A lysine in a loop of the glycine cleavage system H protein is, in this protein family, the attachment point for lipoic acid. The target here is a fungal H protein, and the site takes in that loop, the neighbouring strands and a short helical stretch. The binder is a helical miniprotein of 70 residues.

Target sequence: MVSRVRYELRSCYVSLAIAKKYTSDHEAVIFDDETNVGTVTITDYAQTSLGDVVFVELPQEGSEVEQGAMIGAVESVKAASDIFSPISGKVVSINEELAGQPSLLNKSPEDKGWLCKIELSNPSELDELMTAEQYKAHCES

Starting binder: LIALLTQYRDNLEKFYDYLRDNLLPGYSEEEWYTDPEGYRIYKQMEKIMIRIGKFNLKIEKEKEKARALQ

The two are predicted to dock like this:
Amino acid sequence: MVSRVRYELRSCYVSLAIAKKYTSDHEAVIFDDETNVGTVTITDYAQTSLGDVVFVELPQEGSEVEQGAMIGAVESVKAASDIFSPISGKVVSINEELAGQPSLLNKSPEDKGWLCKIELSNPSELDELMTAEQYKAHCES
Amino acid sequence: LIALLTQYRDNLEKFYDYLRDNLLPGYSEEEWYTDPEGYRIYKQMEKIMIRIGKFNLKIEKEKEKARALQ
């Protein structure tokens, strides 16, 4: 009964996220061109390198940020890392769950452990960021 | 806002206490300056105390703003 299985073209999740872009500092942004909002995360590579996360500081909702500016920080038992914004814009939402459950960055860094959502002021900045393939090559070099 | 900032400060205080009580005692005071891992832990604790201080100041500023709006 294998012939019944695959009538759907593709995962519905990919169709919702038009672009996933990366920085050399191990941040990711999932851009939704319908809302002009990018969801900022750390990568799975970054959470693995950090180890057990115990503290996360996020930007203030409503603040303006510039590409490359420090917007937060992550502390783990063995390391600390600043978070830099991959994009410029206005912080429209933060994941307040991380204040009580910083381990979400370890368990689900690119999904439930999202950091903030930014309404982009300059969408062309996305073209300067790494694709998944470029980021993979960056991590392997 | 005040509640979130307080939670950040409290989380950092708990982490500072963890480092002080569980990791740092594995090193003598001399090793805080001479051993690479002891030095890393010592510097991490120093940075955390500075950040706690910054959150305390921000919390007090937010409390002042709240009083001024009344």

All the structures and binding effects described here are inferred by computation, and none has been observed experimentally. Every change is made in the binder, and each variant is built on and compared with the current lead, the best design up to that point. The first lead is the starting binder, which cannot be placed on the target with confidence.

## Variant 1: Arg51Lys

Arg51Lys, in the binder's third helix, is predicted to strengthen binding and gives a new lead. The lysine forms a salt bridge with target Glu57, a natural pairing of opposite charges. Since the starting pose is uncertain, there are no arginine contacts to compare it with.

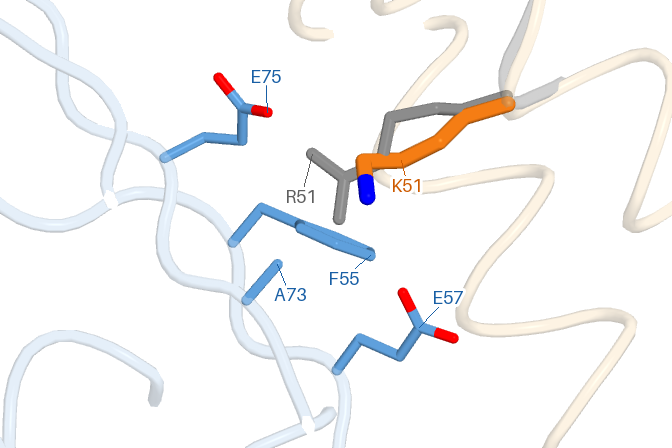
Arg51Lys near target Phe55, Glu57 and Glu75, with the old side chain in gray, the new one in orange and target residues in blue. Dashes in these pictures mark polar contacts in a single prediction; the discussion ignores those that don't recur across predictions.

## Variant 2: Gln7Arg

With Gln7Arg in the first helix, predicted binding is weaker, so glutamine stays. Both side chains rest against target Ala99. Arginine brings a charge without finding an acidic partner, although the unchanged contact offers no firm explanation.

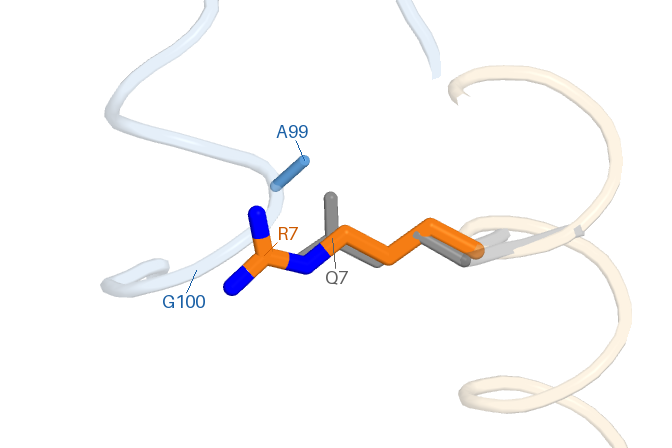
Gln7Arg beside target Ala99 and Gly100.

## Variant 3: Lys47Arg

Lys47Arg, in the third helix, is predicted to strengthen binding and is kept. The lysine has no lasting contact with the target, whereas arginine just reaches target Glu75 and Ala80. Its longer side chain may bring positive charge closer to this acidic surface.

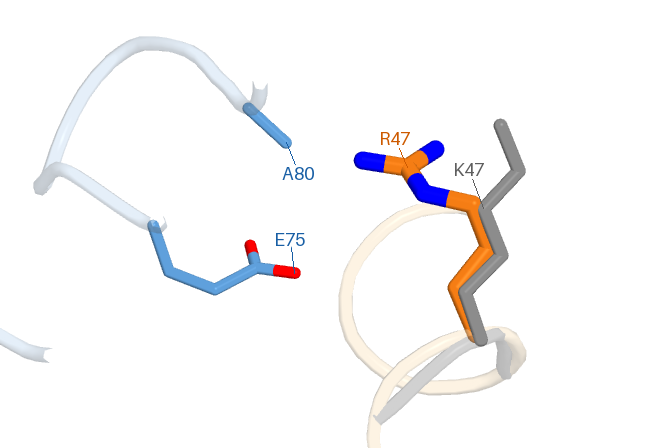
Lys47Arg with target Glu75 and Ala80.

## Variant 4: Lys51Arg

Lys51Arg restores the original residue, and predicted binding is weaker. The lysine's salt bridge to target Glu57 gives way to one with target Glu75, along with packing against target Phe55. The same charge thus finds a different partner, and the current lead keeps lysine.

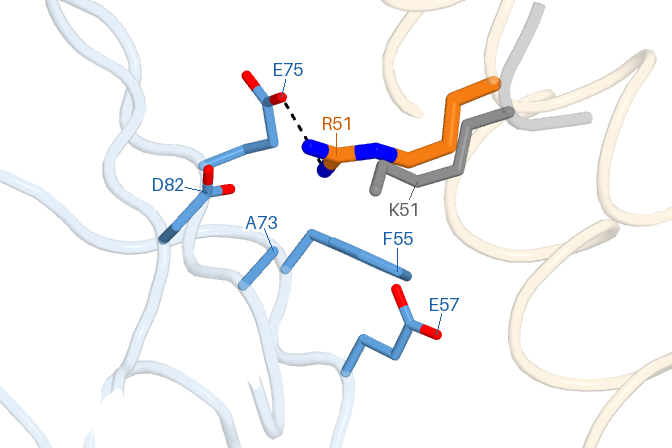
Lys51Arg among target Phe55, Glu57, Glu75 and Asp82.

## Variant 5: Tyr8Met

Tyr8Met, in the first helix, leaves predicted binding essentially unchanged and is not adopted. Tyrosine lies against target Phe55, Glu57 and Ala99 and hydrogen bonds to the backbone of target Leu58. Methionine keeps only the packing on Phe55 and Glu57, while binder Leu4 gains contact with target Glu96. The aromatic ring appears dispensable.

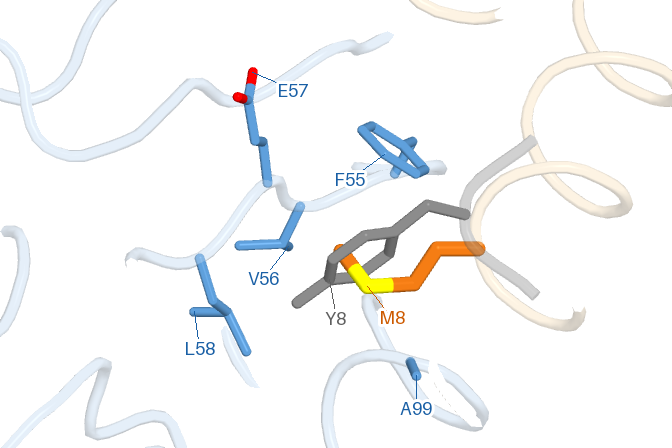
Tyr8Met with target Phe55, Glu57, Leu58 and Ala99.

## Variant 6: Leu1Gln

Leu1Gln, at the binder's amino terminus, is predicted to strengthen binding, and this variant becomes the current lead. Either residue sits against target Gln60, so the contacts do not account for the gain. A polar amide may simply suit a chain end better than leucine does.

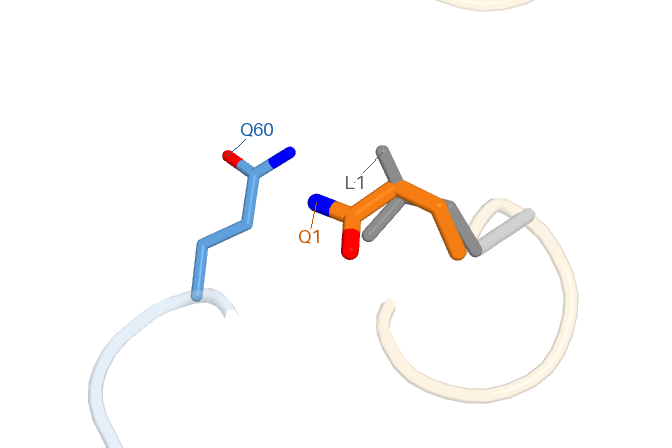
Leu1Gln next to target Gln60.

## Variant 7: Asn11Asp and Arg47Gln

Asn11Asp in the first helix and Arg47Gln in the third together make little difference to predicted binding, and neither is kept. Asparagine hydrogen bonds to the backbone of target Ala99; aspartate, which lacks the amide donor, instead lies against target Phe55. Arg47 has a salt bridge to target Glu75 in the current lead, but glutamine makes no persistent contact.

Binder Ile48 gains packing on target Glu75, while three other binder residues lose partners on the target: Gln7 leaves Ala99, Lys51 leaves Glu57, and the binder's own Phe55 leaves the target's Phe55. It is unclear why these losses cost so little.

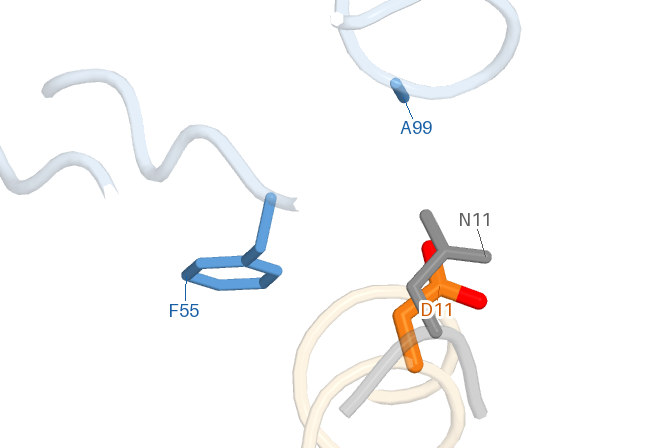
Asn11Asp with target Phe55 and Ala99.

## Variant 8: Lys51Arg

Lys51Arg, now made in the lead carrying Gln1, is predicted to weaken binding and is set aside. Arginine here keeps the salt bridge to target Glu57 and adds one to target Glu75. Loss of the Glu57 pairing therefore cannot be the general reason that lysine is preferred, and an extra salt bridge need not help.

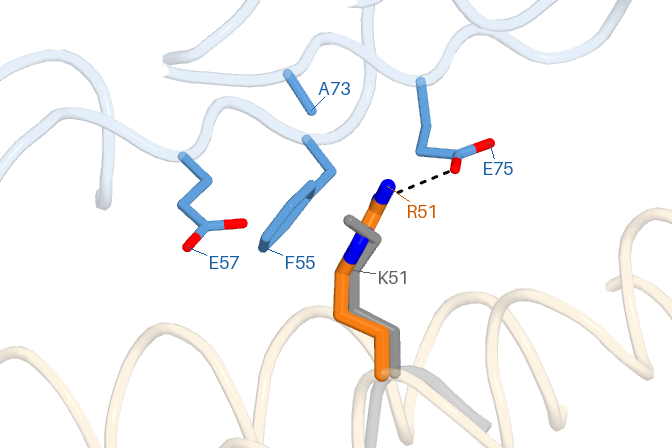
Lys51Arg with target Phe55, Glu57 and Glu75.

## Variant 9: Tyr8Phe and Gln44Asp

When Tyr8Phe is combined with Gln44Asp in the third helix, predicted binding is much weaker, and the lead stands. No reliable pose remains. Phenylalanine lacks the hydroxyl available for tyrosine's bond to the target Leu58 backbone. Gln44 hydrogen bonds to target Glu75 and the backbone of target Ser76, where a shorter, negative aspartate could be repelled by the glutamate. The two effects cannot be separated.

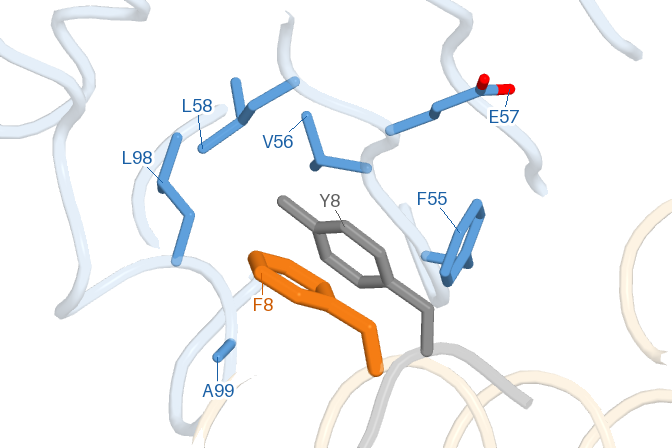
Tyr8Phe with target Phe55, Glu57, Leu58 and Ala99.

## Variant 10: Tyr8Gln

Predicted binding is stronger with Tyr8Gln, which is carried forward. Glutamine retains the packing on target Phe55 and the hydrogen bond to the target Leu58 backbone, but gives up tyrosine's contacts with target Glu57 and Ala99. New packing appears between binder Leu4 and target Glu96, binder Asn11 and target Phe55, and binder Arg47 and target Glu75. A slimmer side chain that can still hydrogen bond may let the helices settle closer.

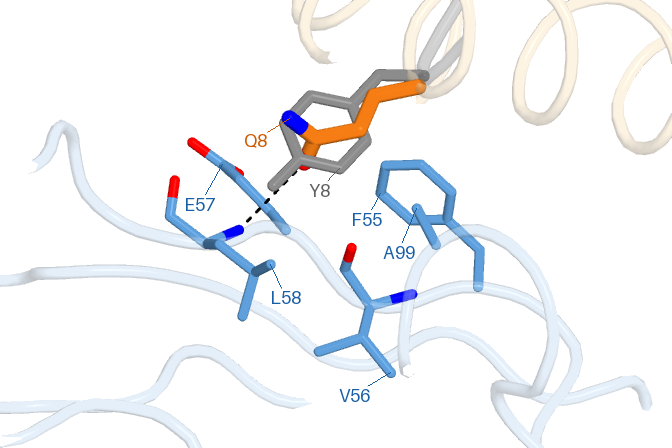
Tyr8Gln with target Phe55, Glu57, Leu58 and Ala99.

## Variant 11: Asn11Phe

Asn11Phe is predicted to weaken binding, so the current lead retains asparagine. The ring still contacts target Phe55, but cannot make the amide's hydrogen bond to the target Ala99 backbone. Binder Gln8 also switches its backbone partner from target Leu58 to Val56. In these surroundings, the extra bulk apparently fails to repay the lost bond.

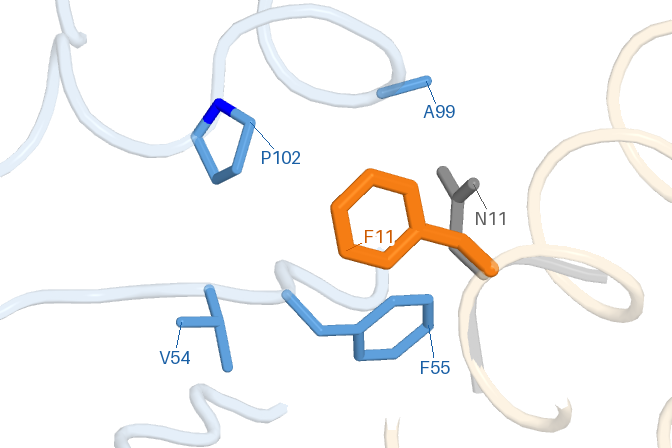
Asn11Phe among target Val54, Phe55, Ala99 and Pro102.

## Variant 12: Gln7Asn and Glu62Lys

Gln7Asn, paired with Glu62Lys in the third helix, gives weaker predicted binding, and both are dropped. The shorter asparagine only grazes target Ala99, against which glutamine packs. Position 62 brushes target Gln60 with either charge. Binder Gln8 moves its hydrogen bond from target Leu58 to Val56, and binder Asn11 leaves target Phe55. The first helix may be seated less well, though neither change is tested alone.

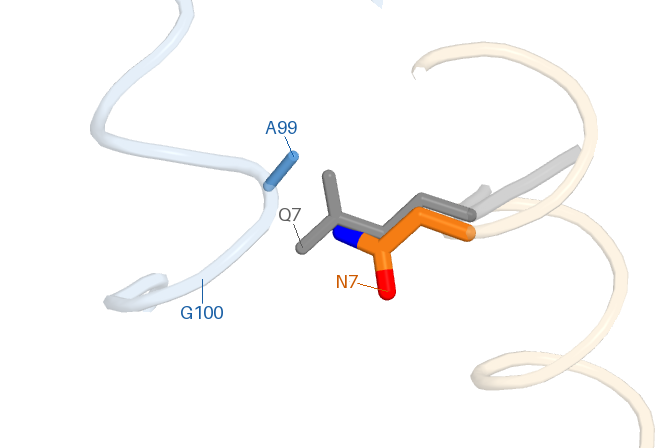
Gln7Asn beside target Ala99 and Gly100.

## Variant 13: Gln8Met and Gln44Arg

Together, Gln8Met and Gln44Arg are predicted to weaken binding greatly, leaving the lead as it is. Methionine stays against target Phe55 but loses the bond to the target Leu58 backbone. Gln44 hydrogen bonds to target Glu75 and the backbones of target Ser76 and Ala79. Arginine keeps those backbone bonds, adds one to target Val77, packs on Ala79 and forms a salt bridge with Glu75.

However, binder Arg40 loses its backbone bonds to target Val77 and Lys78, and binder Asn11 leaves target Phe55. The larger residue may displace Arg40 from the loop, but methionine could share the blame.

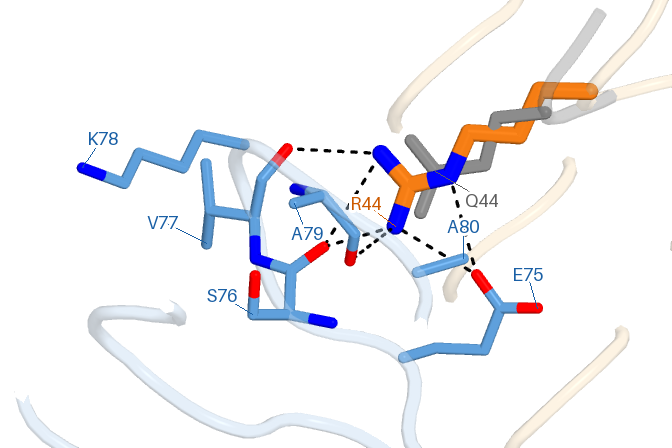
Gln44Arg with target Glu75 and the loop from Ser76 to Ala79.

## Variant 14: Lys58Leu

Predicted binding holds about level with Lys58Leu, in the third helix, and lysine is retained. The lysine is only marginally in touch with target Glu57, and leucine has no regular partner. This position seems peripheral to the interface.

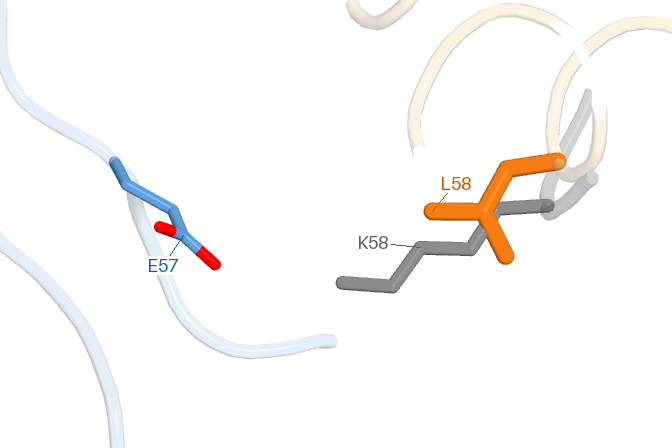
Lys58Leu near target Glu57.

## Variant 15: Gln44Asn

Gln44Asn is predicted to weaken binding sharply and is not kept. The amide is the same, but with one methylene fewer it loses the hydrogen bonds to target Glu75, Ser76 and Ala79 and merely skims Glu75. Binder Gln8 also loses its bond to target Leu58, and binder Asn11 and Arg47 lose their packing on target Phe55 and Glu75, respectively. Glutamine's reach appears to steady both helices on the site.

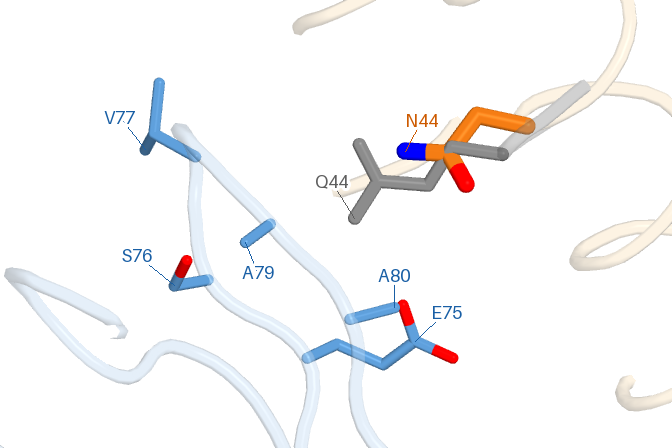
Gln44Asn with target Glu75, Ser76, Ala79 and Ala80.

## Variant 16: Leu12Trp and Arg47Asn

With Leu12Trp in the first helix and Arg47Asn in the third, predicted binding is far weaker, and the current lead remains. The binder's position becomes uncertain. In the lead, Leu12 rests on target Phe55, while Arg47 packs on target Glu75 and Ala80 and forms salt bridges with target Glu75 and Asp82. Tryptophan may be too bulky, and asparagine is short and uncharged; either or both could be responsible.

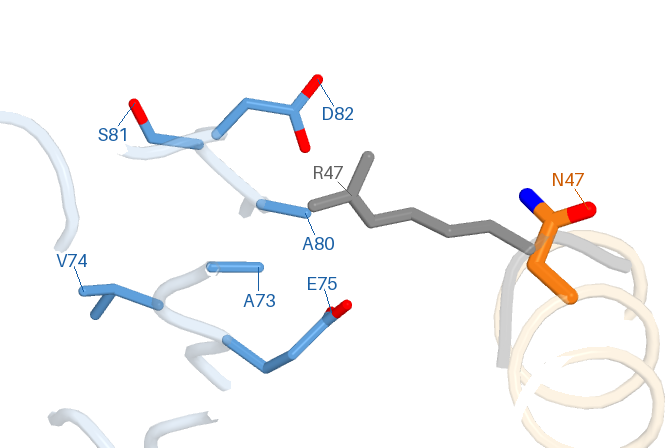
Arg47Asn with target Glu75, Ala80 and Asp82.

## Variant 17: Gln8Ala

Gln8Ala makes predicted binding much weaker, so glutamine stays. Alanine scarcely reaches target Phe55 and has no side-chain group to bond with the target Leu58 backbone. Since methionine could stand in for tyrosine without that bond, the lost packing probably matters as well.

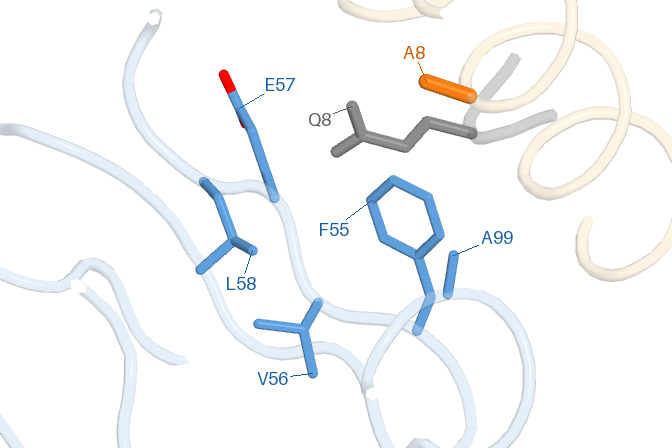
Gln8Ala with target Phe55, Val56 and Leu58.

## Variant 18: Asn11Phe and Phe15Leu

Asn11Phe and Phe15Leu, a turn apart in the first helix, are together predicted to strengthen binding, and both are kept. Position 11 trades its contacts with target Phe55 and Ala99 for packing on target Gly100 and Pro102, a good match for a flat ring. Leu15 keeps the old phenylalanine's contacts with target Val54 and Val77 and touches target Ser76 instead of Glu75.

Binder Leu4 now packs on target Ala99, which binder Gln7 leaves to bond with the target Gly100 backbone. Binder Gln8 shifts its bond from target Leu58 to Val56. Asn11Phe alone lowers predicted binding in the same lead, so the smaller Leu15 may make room for the ring, although Phe15Leu is never tested by itself.

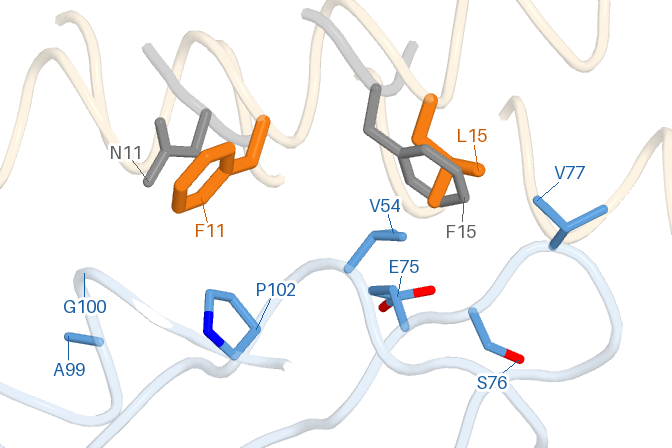
Phe15Leu and Asn11Phe with target Val54, Ser76, Val77, Gly100 and Pro102.

## What the target favors

Variant 18 is the best design overall, with a confidently modelled interface and far stronger predicted binding than the start. It carries Leu1Gln, Tyr8Gln, Asn11Phe, Phe15Leu, Lys47Arg and Arg51Lys.

Final binder: QIALLTQQRDFLEKLYDYLRDNLLPGYSEEEWYTDPEGYRIYKQMERIMIKIGKFNLKIEKEKEKARALQ

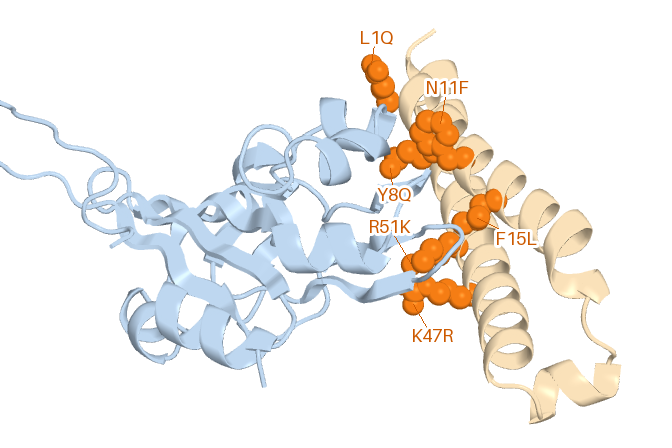
The final complex, with the target in pale blue, the binder in pale orange and side chains that differ from the start as orange spheres.

Along the binder's first helix, the predictions favor nonpolar packing interspersed with amides. Binder Leu4, Leu12, Leu15 and Tyr18 cover target Ala99, Phe55, Val54 and Val77, and Phe11 suits target Gly100 and Pro102 when accompanied by Leu15. Glutamine is preferred at positions 7 and 8, where it reaches the target backbone, and at position 1.

Along the third helix, they favor polar side chains of the proper length. Binder Gln44 bonds to target Glu75 and the adjoining loop, and binder Arg40 holds that loop's backbone at Val77 and Lys78. Binder Arg47 pairs with target Glu75 and Asp82, binder Lys51 pairs with target Glu57, and binder Phe55 adds packing against target Phe55.

The predictions disfavor shortening Gln8 or Gln44, placing arginine at position 7 or 51, and putting phenylalanine at 11 while Phe15 remains. Aspartate or arginine at 44, tryptophan at 12 and asparagine at 7 or 47 also warrant caution, though each is tested only alongside another change.